# Mutating a nanobody against the Doc toxin

A tyrosine on a helix, with aliphatic and acidic side chains around it, marks this site on Death on curing protein (Doc toxin), from a hydrothermal vent metagenome. The binder is a nanobody. All structures and binding outcomes here come from computation, and none from experiment.

Target sequence, possibly one domain of the protein: MKKYIVEILDNAIVEIENITDYIAEDSVTNALNWYEDITEKIRSLDSMPERCPIADENPYFDFEVHCLLVSDYRVLYRINGNKVEILHIKHPRMNR

Starting nanobody: EVQLVESGGGLVQAGGSLRLSCVASGITFRRKSKAWYRQPPGNERDWVATILRSVTADADSVKGRFTVSRDNAKNTLYLQMNSLEPEDTATYYCWDQLYIIWGQGTLVTVSS

Predicted starting complex, target first:
């Protein structure tokens, strides 16, 4: 079975950090749990990353973009050769 | 290019203390979460403690005995280990969940 190298790109790193801080304002425990869950699910894309559907945002990209759903958060990524590149973390209430 | 290098392991008697260091290079350390894991001989890696910006969590087996902290100016993560027990014997690893990179590990041996 092919294994991919999962790389979280800089924009997505910043987004994860910002979401973690946002949750931590209400609950440090929930922030830590969310952080562990999102990163674990992202790492799972090293295997069978084609399993997730094409993202609704795909028309805005010059390449194929997939969406992994983690709770209400949408993880946007591309498969680029032997890499899975995490592009963005989106939530319905985020306007950016 | 991103590297994590652990140090500070060694042989210590039960009841003793040891401080581990993890120096990060190739990344901006500030705002980056890090974690400590350990791998006892013949076993899988176990979570020990995690630090986000300023908040921390640690495993029940080490609660009250180990303290994780960070010096952003030195790009260094610390694990202060007190009241060590033979069961704490393991190779200790520094882990960055966002860059998805492990350090090489540092061996801690706690003797009776």
């Amino acid at each position: 079975m092919k294994k991919y190298i999962v790389e979280i790109l800089d924009n997505a790193i910043v987004e994860i950090e910002n979401i973690t801080d946002y949750i931590a304002e209400d609950s440090v425990t929930n922030a830590l749990n969310w952080y562990e869950d999102i990163t674990e699910k992202i790492r799972s894309l090293d295997s069978m990353p084609e399993r997730c559907p094409i993202a609704d945002e795909n028309p805005y990209f010059d390449f194929e973009v997939h969406c992994l759903l983690v709770s209400d958060y949408r993880v946007l990524y591309r498969i680029n050769g032997n890499k899975v590149e995490i592009l963005h973390i989106k939530h319905p209430r985020m306007n950016r | 290019e991103v590297q994590l290098v652990e140090s500070g392991g060694g042989l210590v008697q039960a009841g003793g203390s040891l401080r581990l260091s993890c120096v990060a290079s190739g990344i901006t350390f500030r705002r980056k979460s890090k974690a400590w894991y350990r791998q006892p001989p013949g076993n899988e890696r176990d979570w020990v403690a995690t630090i986000l910006r300023s908040v921390t969590a640690d495993a029940d087996s080490v609660k009250g005995r180990f303290t994780v902290s960070r010096d952003n100016a030195k790009n260094t993560l610390y694990l202060q280990m007190n009241s060590l027990e033979p069961e704490d014997t393991a190779t200790y690893y520094c882990w960055d969940q966002l860059y998805i990179i492990w350090g090489q590990g540092t061996l801690v041996t706690v003797s009776s």

Numbering runs sequentially along each chain rather than following an antibody scheme. At the start, the binder's Ser33, Leu52, Gln97 and Leu98 surround that tyrosine, the target's Tyr35, while binder Lys32 and Arg53 form salt bridges with target Glu17 and Asp21. Every mutation is in the binder, and each mutant is compared with its parent, the best design so far.

## R30S and Y99S

Q: Binder Arg30, in CDR1, has no lasting target contact, and Tyr99, in CDR3, rests on target Ile13. What happens when both become serine?

A: Computed binding goes up, and this mutant becomes the parent. Neither serine holds a contact, but binder Arg31 now lies against Ile13 and pairs with target Asp10. Lys32 trades its Glu17 salt bridge for a backbone hydrogen bond, while binder Trp95 and Ile100 lose contact with target Arg43 and Val6, respectively. Arg31 may benefit from the vacated space, though neither mutation can be credited alone.

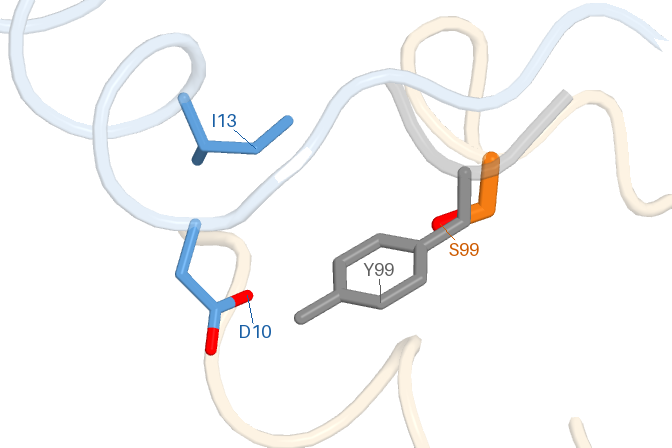
Y99S near target Asp10 and Ile13, with the old side chain gray, the new one orange and target residues blue. Each close-up shows one of several predicted models, with close polar atoms joined by dashes; some don't hold up in repeat predictions, and the text doesn't count them.

## A57E

Q: Binder Ala57, in CDR2, just grazes target Leu32. How does glutamate fare there?

A: The mutation is predicted to be harmful, and no reliable pose emerges. A carboxylate may be a poor neighbour for this nonpolar patch.

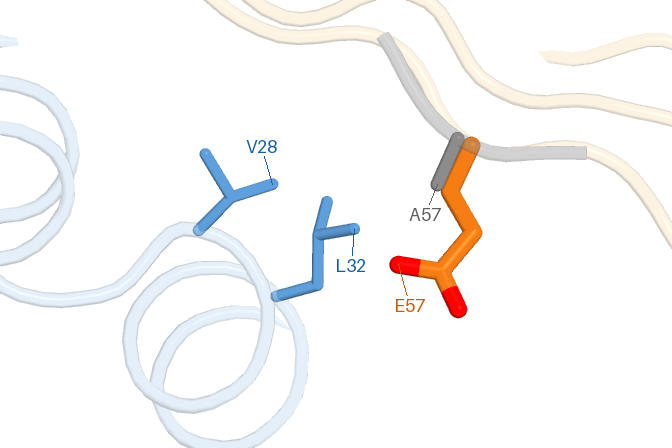
A57E with target Val28 and Leu32.

## L98W

Q: Binder Leu98, in CDR3, nestles against target Ile13, Ile16 and Tyr35. What does tryptophan do in its place?

A: Computed binding goes down, and the binder's placement becomes uncertain. The indole ring is probably too large for the leucine's niche as this parent sits.

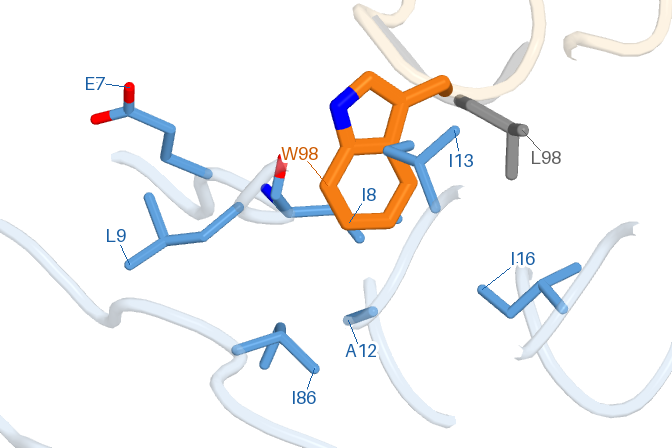
L98W laid onto the parent's pose, near target Ile8, Ile13 and Ile16.

## A57E and S99N

Q: Binder Ala57 brushes target Leu32, and Ser99 has no regular partner. What follows from glutamate at 57 and asparagine at 99?

A: Computed binding goes down sharply, without a dependable pose. The loss exceeds that of A57E alone, so asparagine may add a cost, but no contact explains it.

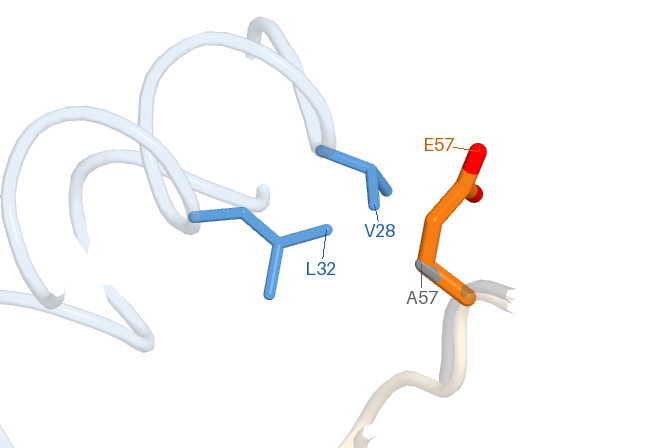
A57E beside target Val28 and Leu32.

## L98W and S99N

Q: Binder Leu98 touches target Ile13, Ile16 and Tyr35, while Ser99 is free. How do tryptophan and asparagine behave side by side?

A: The pair is predicted to be harmful, and the pose is unresolved. Asparagine apparently does nothing to accommodate the ring.

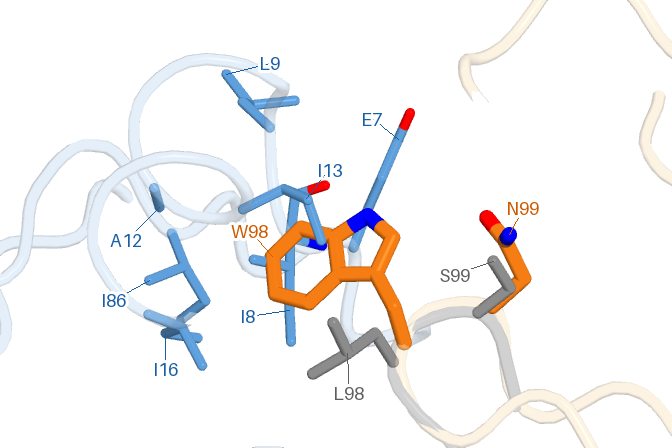
L98W and S99N laid onto the parent's pose, near target Ile8, Ile13 and Ile16.

## A57E and L98W

Q: Binder Ala57 skims target Leu32, and Leu98 sits among target Ile13, Ile16 and Tyr35. What if they become glutamate and tryptophan?

A: Computed binding goes down a long way, with no trustworthy pose. Each mutation is unfavorable alone in this parent, and their costs seem to accumulate.

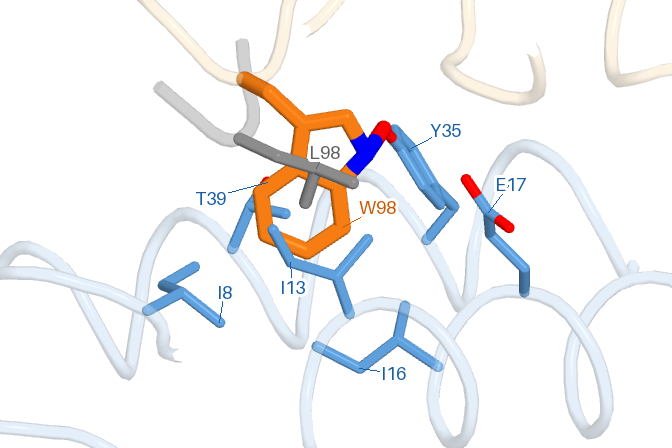
L98W among target Ile13, Ile16 and Tyr35.

## S33L and L98W

Q: Binder Ser33, in CDR1, lies against target Tyr35, which Leu98 touches along with Ile13 and Ile16. What comes of enlarging them to leucine and tryptophan?

A: This combination is predicted to be harmful, and no clear pose forms. L98W could account for the loss by itself, so the result says little about Leu33.

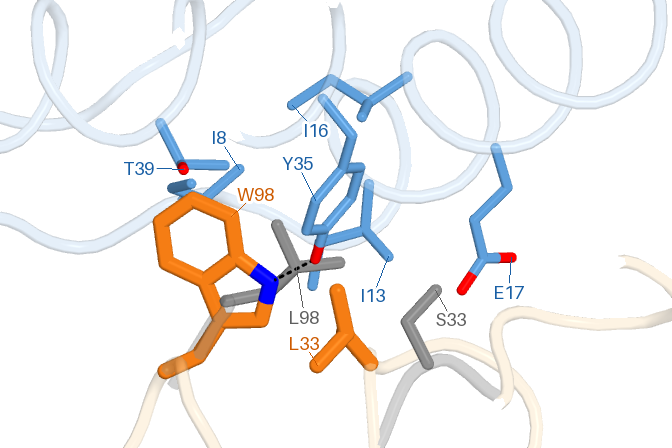
L98W and S33L with target Ile13, Ile16 and Tyr35.

## V55L and A57E

Q: In CDR2, binder Val55 meets target Ala24 and Val28, and Ala57 lightly touches target Leu32. How do leucine at 55 and glutamate at 57 fare?

A: Computed binding goes down steeply, and the pose is in doubt. The drop is larger than for A57E alone, so the longer side chain may also fit poorly in this setting.

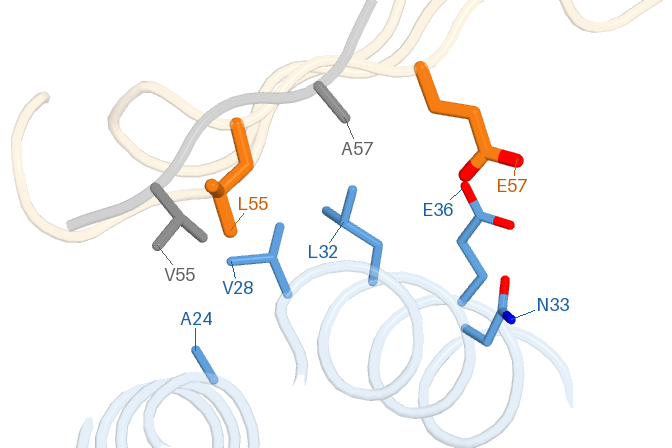
V55L and A57E near target Ala24, Val28 and Leu32.

## V55L and L98W

Q: Binder Val55 contacts target Ala24 and Val28, and Leu98 contacts target Ile13, Ile16 and Tyr35. What happens with leucine at 55 and tryptophan at 98?

A: Computed binding goes up greatly, making this mutant the parent. The binder shifts position. Trp98 occupies a different pocket, lined by target Val6, Ile8, Thr39, Ile42 and Arg43, and Leu55 adds Leu32 to the valine's contacts.

Binder Arg31 switches its salt bridge from target Asp10 to Glu17 and gains a backbone hydrogen bond to Tyr35, while binder Ser33 bonds to target Glu36. Hydrogen bonds from binder Lys32 to Glu17 and from Arg53 to target Asn18 disappear. Since L98W alone is unfavorable, Leu55 probably supports a pose in which the broad ring finds room.

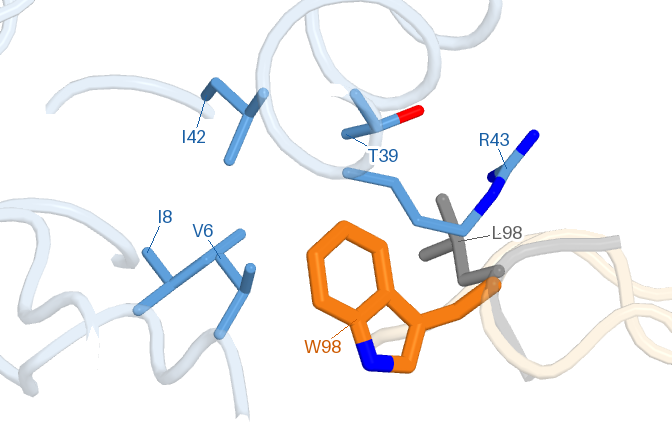
L98W with the old binder laid onto the new pose, among target Val6, Ile8, Thr39, Ile42 and Arg43.

## R53H and T56V

Q: Binder Arg53, in CDR2, leans on target Glu17 and pairs with Asp21, while Thr56 grazes target Val28 and Leu32. What do histidine and valine bring?

A: Together they are predicted to be very harmful. His53 makes only a hydrogen bond to Asp21, Val56 remains peripheral, and binder Ser33 loses its bond to Glu36. The missing salt bridge is a likely cause, as histidine is shorter and mostly neutral, but the mutations are not separated.

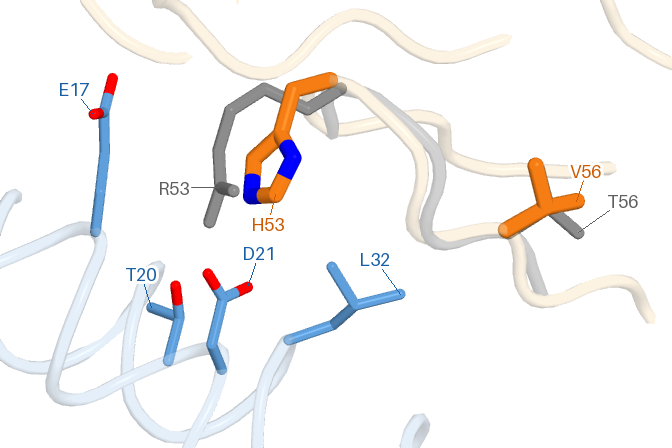
R53H and T56V with target Glu17, Thr20, Asp21 and Leu32.

## R31K and L55Y

Q: Binder Arg31 engages target Ile13, Glu17 and Tyr35, and Leu55 covers target Ala24, Val28 and Leu32. How do lysine at 31 and tyrosine at 55 compare?

A: Computed binding goes down heavily, leaving no credible pose. Tyrosine may overfill the patch, or lysine may lack arginine's reach and hydrogen-bonding geometry. Either could be responsible.

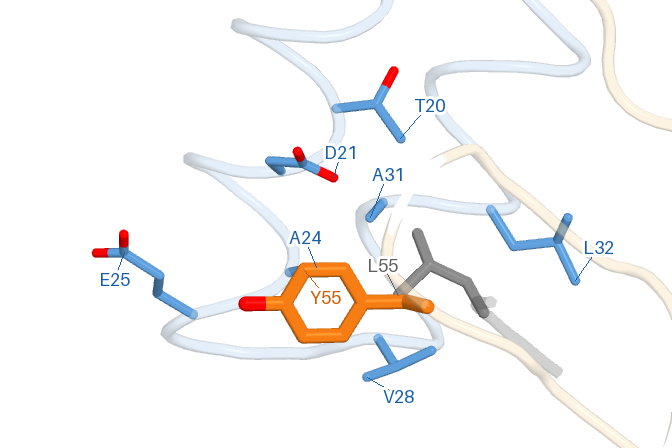
L55Y near target Ala24, Val28 and Leu32.

## W98L

Q: Binder Trp98 sits among target Val6, Ile8, Thr39, Ile42 and Arg43. What does returning it to leucine do?

A: The reversion is predicted to be strongly harmful, and the pose loses definition. Leucine probably cannot span this pocket. The mutant is also the previous parent with V55L alone, so neither Leu55 nor Trp98 delivers the predicted gain without the other.

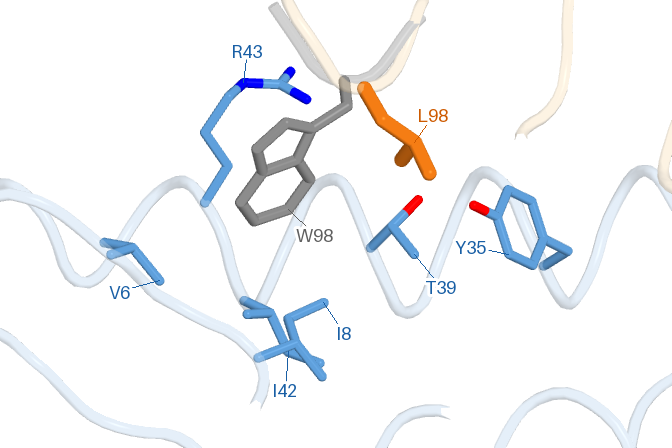
W98L laid onto the parent's pose, among target Val6, Ile8, Thr39, Ile42 and Arg43.

## R31T and A57K

Q: Binder Arg31 lies on target Ile13, pairs with Glu17 and bonds through the backbone to Tyr35. Binder Ala57 hardly reaches target Leu32. What if they become threonine and lysine?

A: Computed binding goes down by a wide margin. Thr31 keeps only the backbone bond, Lys57 touches target Thr29, and the bond from binder Ser33 to Glu36 is lost. Removing arginine's charge and long nonpolar stem plausibly explains the loss, though Lys57 may contribute.

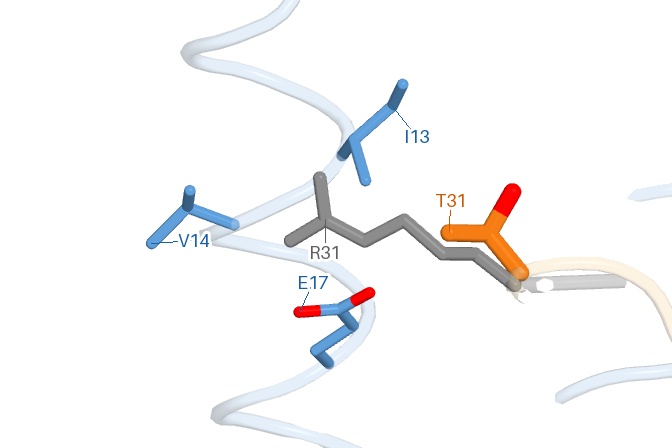
R31T with target Ile13, Val14 and Glu17.

## S33L

Q: Binder Ser33 touches target Tyr35 and hydrogen-bonds to Glu36. What is the effect of leucine here?

A: The mutation is predicted to be helpful, and it joins the parent. Leu33 lies against both Tyr35 and Glu36, while binder Gln97 loses its Glu36 contact. Covering the aromatic ring and the glutamate's stem seems to be worth more than serine's exposed hydrogen bond.

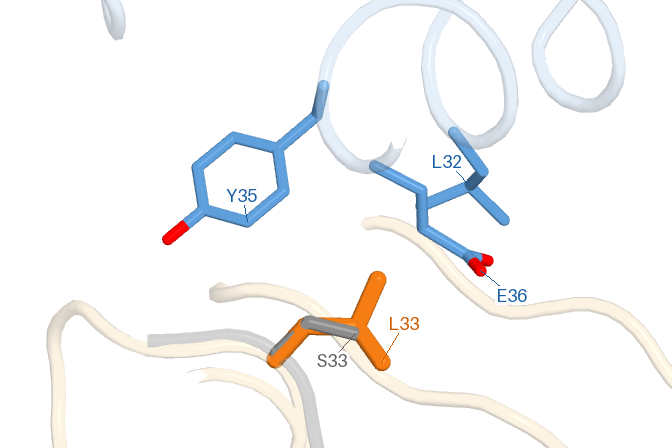
S33L with target Leu32, Tyr35 and Glu36.

## L33Q and R53G

Q: Binder Leu33 rests on target Tyr35 and Glu36, and Arg53 contacts target Glu17 and Asp21. How does a mutant with glutamine at 33 and glycine at 53 do?

A: Its computed binding goes down markedly. Gln33 touches only Tyr35, and Gly53 holds no contact. Binder Arg31 presses closer to Glu17, but Trp98 slips off target Val6. Reduced packing and the lost Asp21 salt bridge may both matter.

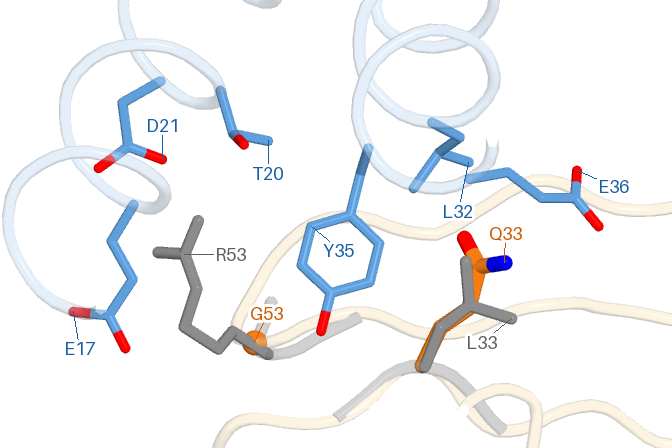
L33Q and R53G near target Glu17, Asp21, Tyr35 and Glu36.

## S54Y

Q: Binder Ser54, in CDR2, has no consistent target partner. What does tyrosine do there?

A: The change is predicted to be harmless but brings no clear gain, so the parent keeps serine. Tyr54 lies against target Asp21 and hydrogen-bonds to it. Perhaps this adds little because binder Arg53 already engages that aspartate.

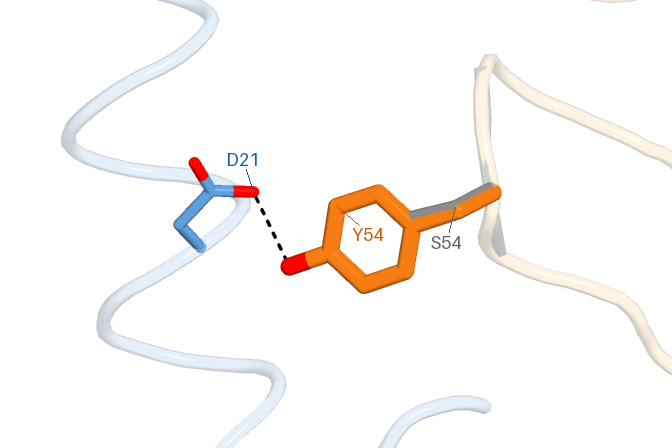
S54Y beside target Asp21.

## R53G and W98L

Q: Binder Arg53 engages target Glu17 and Asp21. Trp98 fills the pocket of target Val6, Ile8, Thr39, Ile42 and Arg43, with a backbone hydrogen bond to Arg43. What follows from glycine at 53 and leucine at 98?

A: The pair is predicted to be severely harmful, and the binder cannot be placed reliably. W98L alone has a large cost in the previous parent, so glycine's share is unknown.

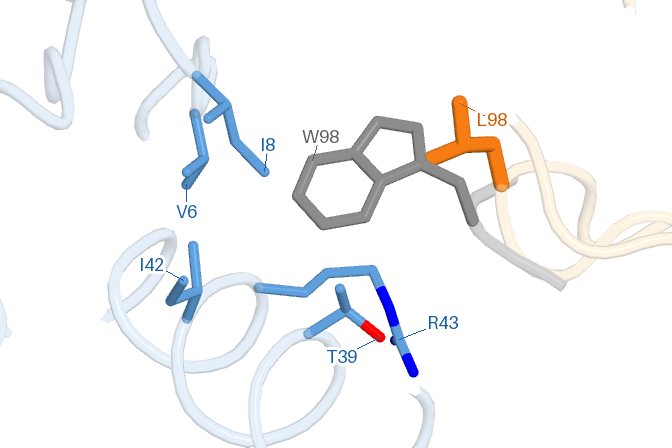
W98L laid onto the parent's pose, near target Val6, Ile8, Thr39, Ile42 and Arg43.

## I100G

Q: Binder Ile100, in CDR3, leans against target Arg43. What happens when glycine replaces it?

A: Computed binding stays about level, and the parent retains isoleucine. Gly100 scarcely touches Arg43, which suggests that this contact is dispensable, perhaps because Trp98 also covers the arginine.

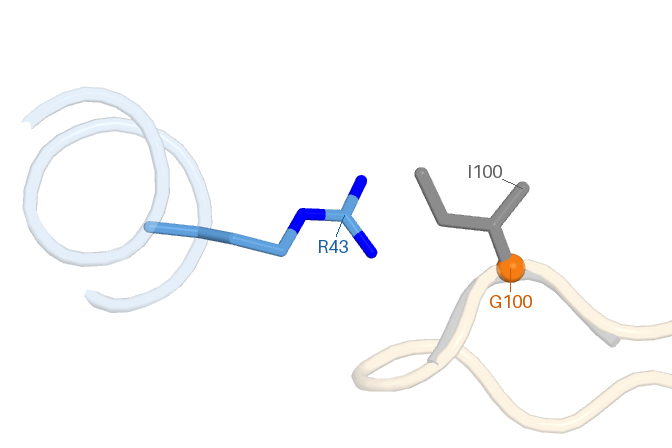
I100G beside target Arg43.

## The resulting design

The best design overall carries R30S, S33L, V55L, L98W and Y99S. Its computed binding is far above that of the start, and its interface is predicted with confidence.

Final nanobody: EVQLVESGGGLVQAGGSLRLSCVASGITFSRKLKAWYRQPPGNERDWVATILRSLTADADSVKGRFTVSRDNAKNTLYLQMNSLEPEDTATYYCWDQWSIIWGQGTLVTVSS

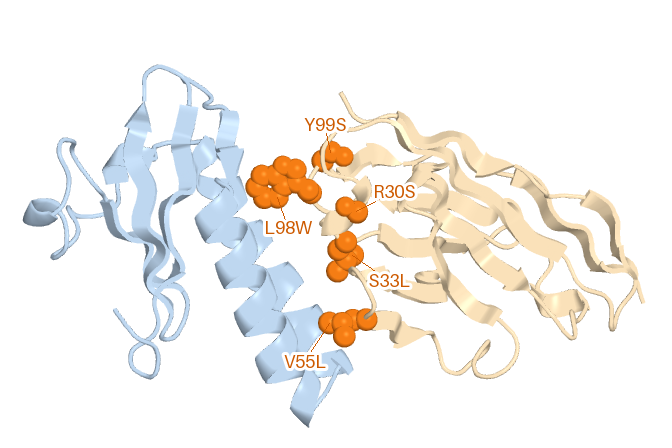
The final complex, with the target pale blue, the binder pale orange and side chains that differ from the start as orange spheres.

## What this target wants from a binder

The predictions favor two hydrophobic anchors that work together. Binder position 98 takes tryptophan, which fills the pocket of target Val6, Ile8, Thr39, Ile42 and Arg43. Position 55 takes leucine, which covers target Ala24, Val28 and Leu32. Between them, leucine at 33 is favored over serine against target Tyr35 and Glu36. Binder Thr50 and Leu52 add packing around Leu32, and Gln97 hydrogen-bonds to Thr39, though these positions are untested.

The target's Glu17 and Asp21 appear to want long, positive side chains, supplied by binder Arg31 and Arg53. Every mutant replacing either has much lower computed binding, although each carries a second mutation. Positions 54 and 100 look tolerant, and serines suffice at 30 and 99.

The predictions argue against glutamate at 57, against shrinking Trp98, and against adding either anchor without its partner. Tyrosine at 55 and asparagine at 99 are also suspect, though neither is tested alone.